Reshaping a nanobody's interface with a YbjN domain-containing protein

The starting design is a nanobody that rests its three binding loops (CDRs) and part of its framework against the strands and loops of a YbjN domain-containing protein from Actinomycetes. All structures and binding outcomes here are computed predictions, not measurements.

Target: MGEEISHREAVAEVLRAALDDSGIAWDQPSSDPWTFVAQLPGTRKLSTTCSLRVGEQTLSLNAFVVRRPDENFEEFYRWMLERNTRIYGLSYALDRLGDVYLVGRLPLSAVTPDEIDRLLGTVLENADEPFNQLLELGFASAIRREWEWRVKRGESTRNLEAFGRITGADE

Starting design: EVQLVESGGGLVQAGGSLRLSCVASGIDASLNHMAWYRQPPGNERDWVATIQGDLVTYADSVKGRFTVSRDNAKNTLYLQMNSLEPEDTATYYCWDENRLIWGQGTLVTVSS

Structure prediction before any mutation:
């Protein structure tokens, strides 16, 4: 009992243990050891990269969802704003480049293993589960071009099967 | 046409080094959300490292031995692999999370 650890250090240990228990791949970048970057496996996306930073007063979460949409900006952003009213602890947001993230902060005193698990589940529910819908909203032209290109070359279109309404494959 | 092309793989003795390159065609200079994966023979693809903005993170099995860097002017992501072990034998892929594309892969074989 010779040394006390800071509240910040104690929260970092809670986060580390929760990530280890989950079996999720993660690391702390050498450039910022207070940041934990996790690779959340998904069913629509290969993975969602989720960074959690233990600040002096808050835990900050930032999870990449999808790049800046190509089109249909009004409906794309409206969908996100409406969904934000129902998301636990996180919100869709844009960075300076227009890329889409889920972001949130909670006070260090609120960080528990159950809360971390709940937030990571919320990331998957909102980055992975709706991923195909987001692609249809903001990237329909790119999906159509990719399908046409693969058909022209005789290549597999299996990764585009979910988008038959856009590609015309359902006809 | 958007593609990622990996190169730099080959046969190397244990303890040796290789540098892999992933050249992106048709991509703007920013390589903000990139990763390296590897697929050992007969196994699933495993995460190796991620670069997100300025943050680089590594799988435990490669940390301290592998280094990711990028050159945005050349649209190239690099993986410097040092102190290679036979367990590093795999096909290495780069992954562009923004565009959801894989490269074709480059084979690395580490002999004992």
């Amino acid at each position: 009992m010779g040394e006390e650890i800071s509240h910040r250090e104690a929260v970092a240990e809670v986060l580390r243990a929760a990530l280890d228990d989950s079996g999720i791949a993660w690391d702390q970048p050498s450039s910022d050891p207070w940041t934990f970057v996790a690779q959340l496996p998904g069913t629509r996306k290969l993975s969602t990269t989720c960074s959690l930073r233990v600040g002096e007063q808050t835990l900050s979460l930032n999870a990449f969802v999808v790049r800046r949409p190509d089109e249909n900006f009004e409906e794309f952003y409206r969908w996100m704003l409406e969904r934000n009213t129902r998301i636990y602890g996180l919100s869709y947001a844009l960075d300076r480049l227009g890329d889409v993230y889920l972001v949130g902060r909670l006070p260090l005193s609120a960080v528990t293993p159950d809360e971390i698990d709940r937030l990571l589940g919320t990331v998957l529910e909102n980055a992975d589960e709706p991923f195909n819908q987001l692609l249809e909203l903001g990237f329909a032209s790119a999906i159509r071009r990719e399908w046409e290109w693969r058909v022209k070359r005789g290549e597999s279109t299996r990764n585009l099967e979910a988008f038959g309404r856009i590609t015309g494959a359902d006809e | 046409e958007v593609q990622l092309v990996e190169s730099g793989g080959g046969l190397v003795q244990a303890g040796g080094s290789l540098r892999l390159s992933c050249v992106a065609s048709g991509i703007d200079a920013s390589l903000n959300h990139m990763a390296w994966y590897r697929q050992p023979p007969g196994n699933e693809r495993d995460w190796v490292a991620t670069i997100q903005g300025d943050l680089v993170t590594y799988a435990d099995s490669v940390k301290g031995r592998f280094t990711v860097s990028r050159d945005n002017a050349k649209n190239t992501l690099y993986l410097q692999m040092n102190s290679l072990e036979p367990e590093d034998t795999a096909t290495y892929y780069c992954w562009d999370e923004n565009r959801l594309i894989w490269g074709q892969g480059t084979l690395v074989t580490v002999s004992s």

Numbering is sequential along each chain rather than by an antibody scheme, and residues are the nanobody's unless marked as the target's.

Tyr37, Trp95 and Trp102 gather around target Leu46, and Trp47 lies against target Ala25 and Gln39. CDR2 follows the target loop bearing Asp27 and Pro29, where framework Lys63 adds a salt bridge to the aspartate. CDR1 and CDR3 meet at target Phe64, and Leu100 reaches the target's helical Phe131 and Leu135.

What happens with Y58F in CDR2 and E97R in CDR3?

Result: Predicted affinity is far lower, and the starting design remains the running best. Tyr58 has a backbone hydrogen bond with target Asp27. Glu97 pairs with target Lys45, hydrogen-bonds to target Thr49 and touches target Phe64. The candidate cannot be placed reliably. Putting a positive charge beside a lysine is a plausible cause, but the swaps are not separated.

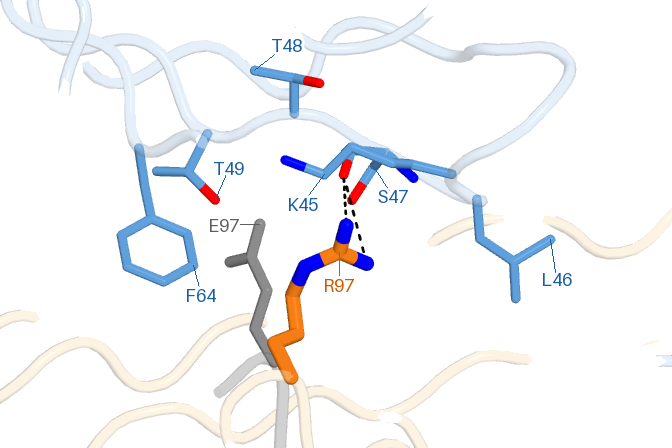
E97R near target Lys45, Thr49 and Phe64, with the old side chain gray, the new one orange and target residues blue. Each close-up shows one of several predicted models, with close polar atoms joined by dashes; a bond that most other predictions lack is treated as absent in the text.

How does H33N in CDR1 fare together with T57A in CDR2?

Result: This candidate is expected to be a much stronger binder and becomes the running best. Asn33 keeps the histidine's contact with target Phe64 and hydrogen bond to target Tyr101, but no longer packs against that tyrosine. Ala57 still meets target Asp27 and Val37 while letting go of target Pro29. Elsewhere, Asn98 gains a hydrogen bond to target Asp99. Smaller side chains may let the loops settle better, though neither swap can take the credit alone.

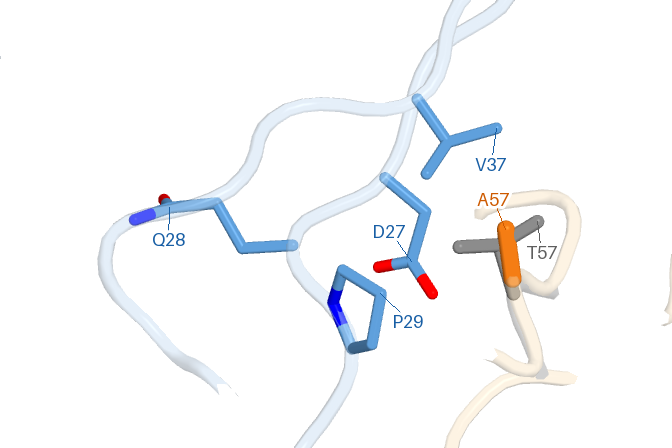
T57A beside target Asp27, Pro29 and Val37.

What does L100E do in CDR3?

Result: Predicted binding is about unchanged, and leucine stays. Glu100 touches target Phe131 as leucine does and also reaches target Lys45. Trp95 picks up target Ser47, but Asn98 loses its bond to target Asp99 and Arg99 approaches the like-charged target Arg67. The gains and losses may cancel.

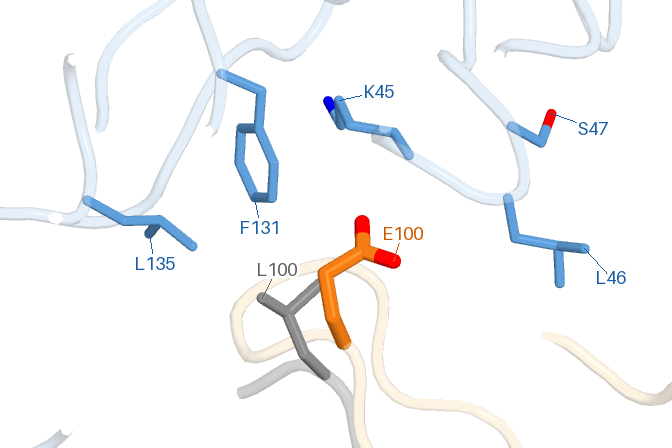
L100E with target Lys45, Phe131 and Leu135.

How does CDR2 respond to L55F?

Result: The swap is expected to hurt greatly and is dropped. Leu55 rests on target Pro29, and phenylalanine extends that contact to target Asp32 and Thr35. A large nonpolar ring may suit these polar neighbors poorly, so touching more surface need not mean a better fit.

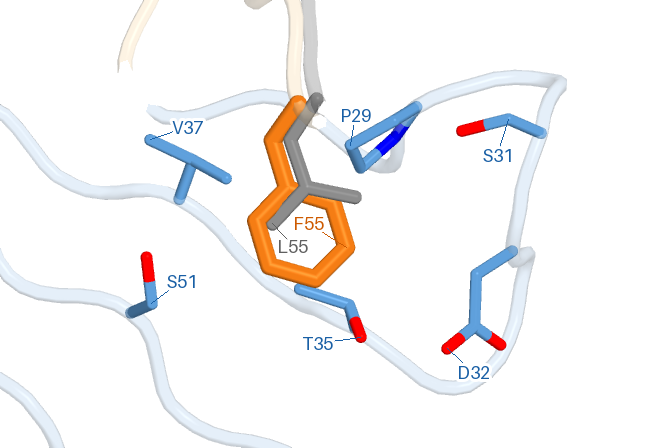
L55F among target Pro29, Asp32 and Thr35.

What follows from T50Y, also in CDR2?

Result: Predicted affinity is lower, so threonine stays. Its hydrogen bond to target Gln39 gives way to ring packing against target Val37 and Thr49. Despite some new contacts elsewhere, Asn33 leaves target Phe64, Trp95 leaves target Leu46, and Glu97 loses its salt bridge to target Lys45. The added bulk seems to shift the wider interface.

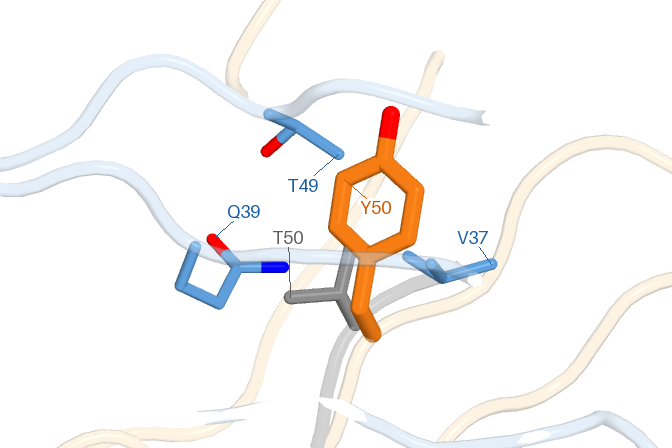
T50Y with target Val37, Gln39 and Thr49.

What is the effect of D54Y in CDR2?

Result: Predicted binding is sharply reduced, and the swap is discarded. Both side chains only graze target Ser31. Farther off, Glu1 gains contact with target Trp149 and Asn33 loses its hydrogen bond to target Tyr101. The local contacts do not explain so large a drop.

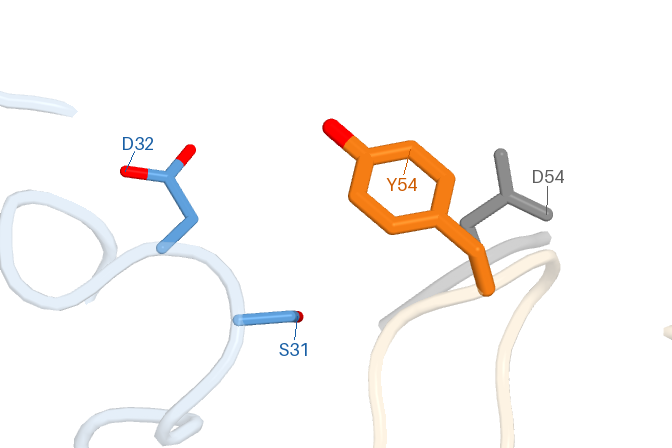
D54Y near target Ser31 and Asp32.

What comes of N98R in CDR3?

Result: Predicted binding is improved, and the running best now carries H33N, T57A and N98R. Like asparagine, arginine lies against target Phe64 and Arg67, but it turns the hydrogen bond with target Asp99 into a salt bridge. That charge pairing probably accounts for the gain, with the long side chain preserving the packing.

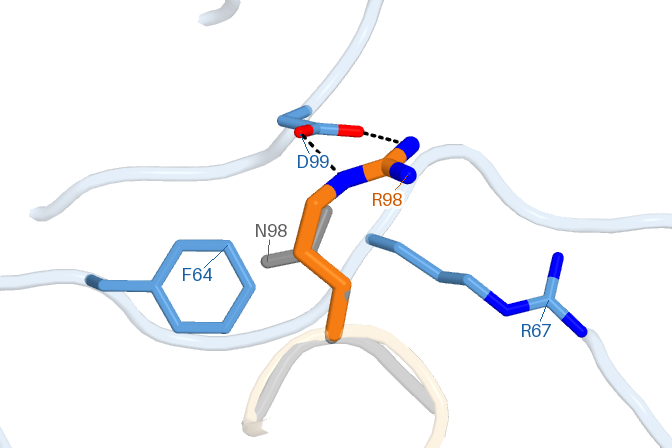
N98R with target Phe64, Arg67 and Asp99.

How does the reversal A57T combine with R98Y?

Result: The candidate is expected to be a much weaker binder and is set aside. Thr57 regains target Pro29. Tyr98 touches target Phe64, Arg67 and Asp99 but cannot form the salt bridge. Gln52 gains a hydrogen bond to target Ser51, while Lys63 loses one to the backbone of target Gln28. Lost charge pairing, crowding at position 57 or both could be responsible.

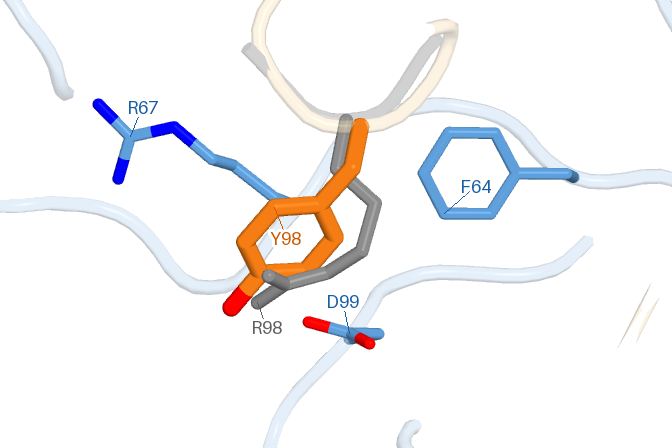
R98Y with target Phe64, Arg67 and Asp99.

What do the neighboring CDR2 swaps L55Y and V56A do?

Result: Together they are expected to hurt, and neither is kept. Tyr55 retains target Pro29, adds target Asp32 and Thr35, and hydrogen-bonds to that aspartate. Position 56 only brushes target Asp27 and Pro29 either way. The new bond may not repay the ring's bulk, although losing valine could also matter.

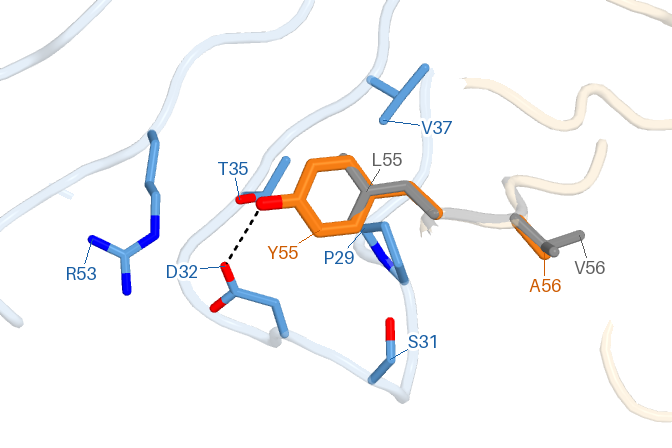
L55Y and V56A near target Pro29, Asp32 and Thr35.

How does L55F fare with Arg98 in place?

Result: Predicted affinity is lower, and Leu55 stays. The ring again spreads beyond target Pro29 to target Asp32 and Thr35. A loss in both backgrounds supports the inference that leucine fits this site better than an aromatic ring.

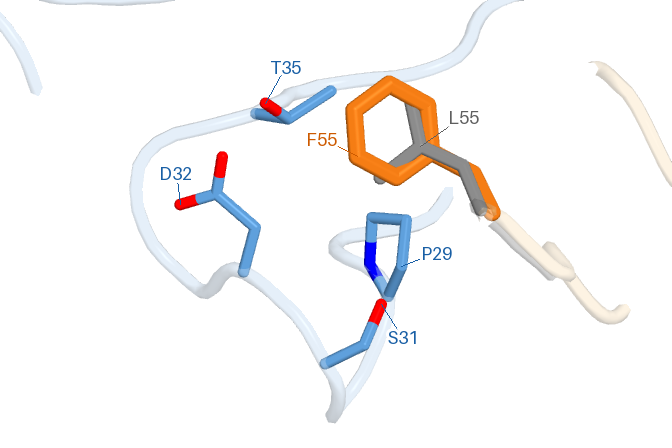
L55F beside target Pro29, Ser31, Asp32 and Thr35.

What happens with A57K in CDR2?

Result: Predicted binding is greatly reduced, so alanine remains. Ala57 sits against target Asp27 and Val37, whereas the lysine candidate has no dependable modelled position. Lysine might look like a partner for the aspartate, but there is probably too little room, and Lys63 already pairs with it.

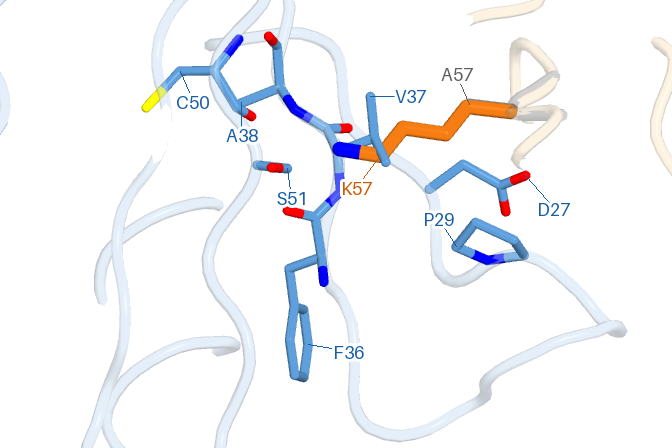
A57K laid onto the earlier design's pose, with target Asp27, Pro29 and Val37.

What is the effect of W95F with E97N in CDR3?

Result: Predicted binding is essentially unchanged, and the running best stands. Phe95 scarcely reaches target Leu46, which tryptophan packs against. Asn97 lacks the glutamate's hydrogen bond to target Thr49 and only skims target Phe64, and Thr50 loses its bond to target Gln39. The contacts do not explain why these losses cost so little.

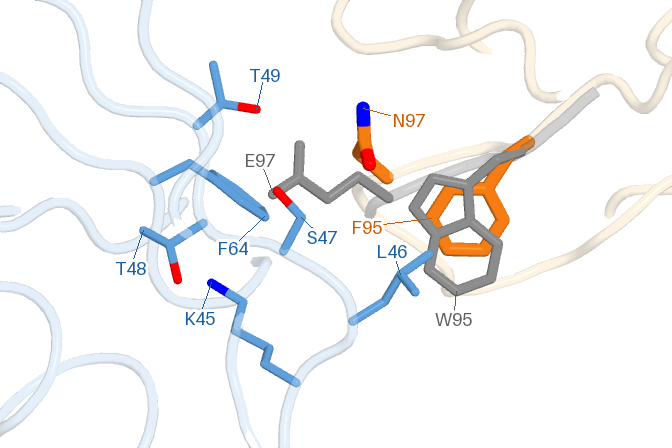
E97N and W95F near target Leu46, Thr49 and Phe64.

How does CDR3 take R99P together with L100I?

Result: The pair is expected to hurt badly and is dropped. Position 99 has only glancing contact with target Arg67 before and after, Ile100 keeps leucine's contact with target Phe131, and Gln52 gains a hydrogen bond to target Ser51. None of this accounts for the decline. Proline's restricted backbone or isoleucine's branching may strain the loop.

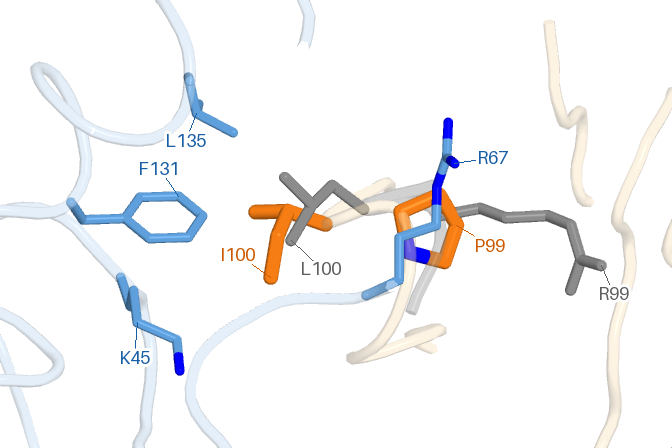
L100I and R99P with target Arg67, Phe131 and Leu135.

What does D54Y do in the design carrying Arg98?

Result: Predicted affinity is about level, and Asp54 is retained. Either residue again lies at the fringe of target Ser31. The same swap is costly in the earlier design, so its effect may depend on the background or reflect uncertainty in the prediction.

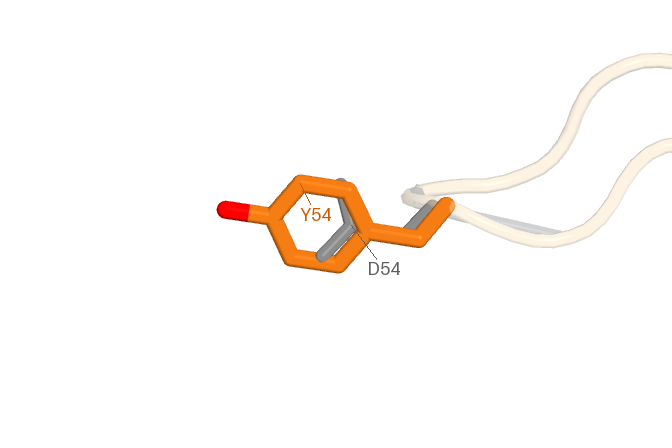
D54Y, with no target residue close enough to be drawn.

What comes of Y58K in CDR2 with R98I in CDR3?

Result: This candidate is expected to be a weaker binder and is not kept. Lys58 preserves the backbone hydrogen bond with target Asp27. Ile98 still meets target Phe64 and Arg67 but gives up the salt bridge to target Asp99, and Lys63 loses its bond to target Gln28. The missing charge pair is a likely contributor, though Y58K may share the blame.

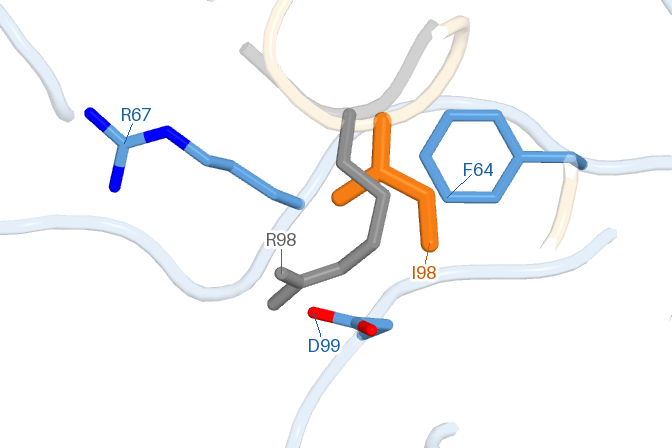
R98I with target Phe64, Arg67 and Asp99.

What follows from pairing T50R with L55H in CDR2?

Result: Predicted affinity is far lower, and both swaps are discarded. In the running best, Thr50 hydrogen-bonds to target Gln39 and Leu55 rests on target Pro29. The candidate's placement is too uncertain to assign new contacts. Larger side chains also fare poorly at each position in earlier candidates, so either swap could be responsible.

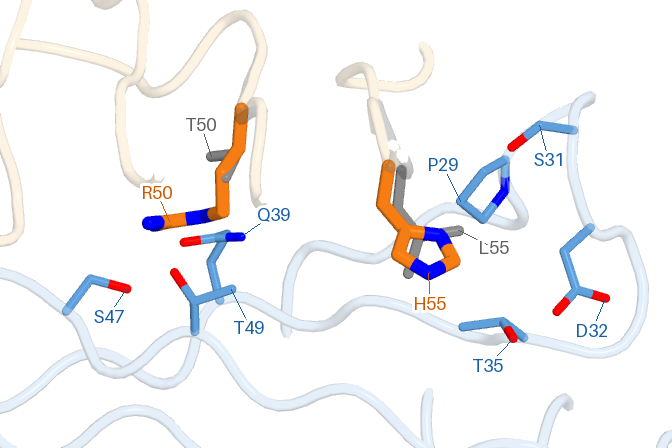
L55H and T50R laid onto the earlier design's pose, with target Pro29, Asp32, Gln39 and Thr49.

How does R98K compare on its own?

Result: Predicted binding is much the same, so arginine stays. Lysine keeps the packing against target Phe64 and Arg67 and the salt bridge to target Asp99, and adds a backbone hydrogen bond with target Arg67. This suggests that a positive charge on a long side chain matters more than arginine's particular shape.

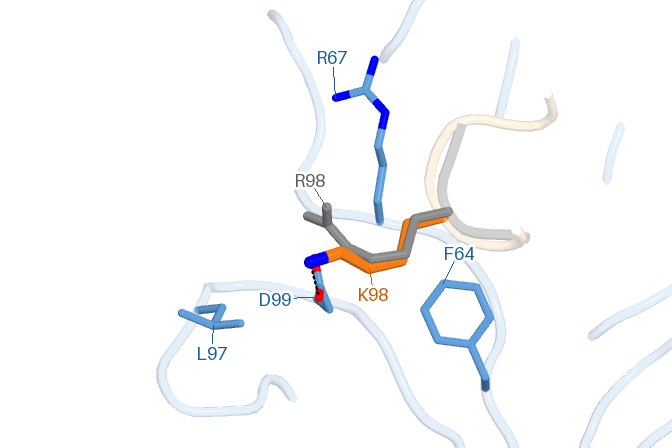
R98K with target Phe64, Arg67 and Asp99.

What does Y58V do in CDR2?

Result: Predicted binding is about unchanged, and tyrosine is retained. Both residues make the backbone hydrogen bond with target Asp27. Because that bond does not use the side chain, the aromatic ring appears dispensable.

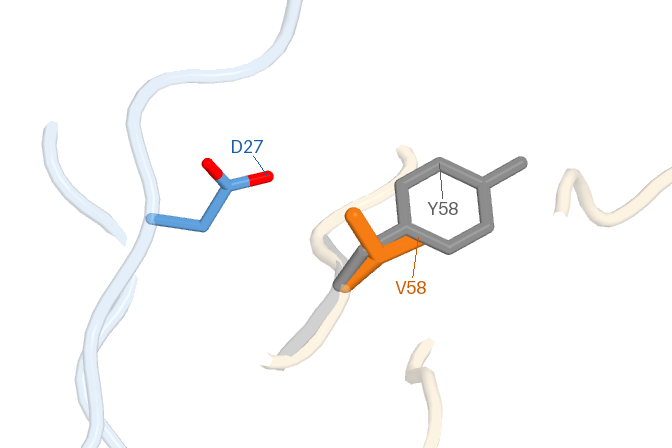
Y58V beside target Asp27.

The best design overall carries H33N, T57A and N98R. It is expected to be a much stronger binder than the starting design, and its interface is modelled with confidence.

Final design: EVQLVESGGGLVQAGGSLRLSCVASGIDASLNNMAWYRQPPGNERDWVATIQGDLVAYADSVKGRFTVSRDNAKNTLYLQMNSLEPEDTATYYCWDERRLIWGQGTLVTVSS

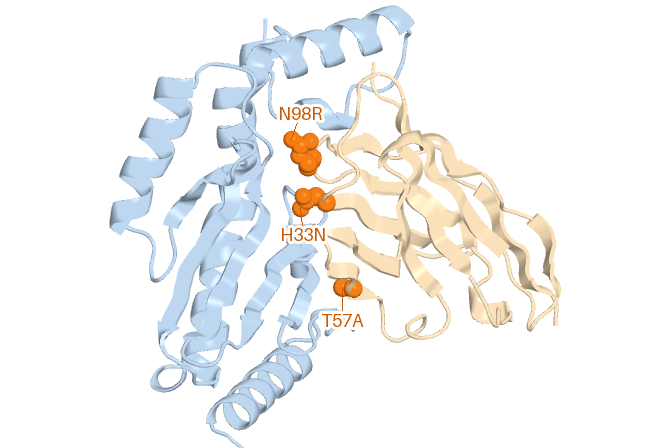
The final complex, with the target pale blue, the nanobody pale orange and the side chains from H33N, T57A and N98R as orange spheres.

The predictions favor a long, positively charged side chain at position 98, arginine or lysine, that lies against target Phe64 and Arg67 and pairs with target Asp99. They also favor Asn33 together with a small Ala57 against target Asp27 and Val37, though the separate contributions are unknown. Elsewhere in CDR2 they favor a compact Thr50 by target Gln39 and an aliphatic Leu55 on target Pro29.

The rest of the modelled interface is carried by Tyr37, Trp95 and Trp102 around target Leu46, Trp47 on target Ala25 and Gln39, Lys63 and the backbone of position 58 at target Asp27, Glu97 at target Thr49 and Phe64, and Leu100 on target Phe131. There is some latitude here, since Y58V, L100E and the pair W95F and E97N each leave predicted binding about level.

The predictions argue against aromatic rings at position 55 and bulky side chains at positions 50 and 57. Arg97, and Pro99 with Ile100, also call for caution, although the evidence comes only from paired swaps. On this target, matched charge and a close fit appear to count for more than extra contact.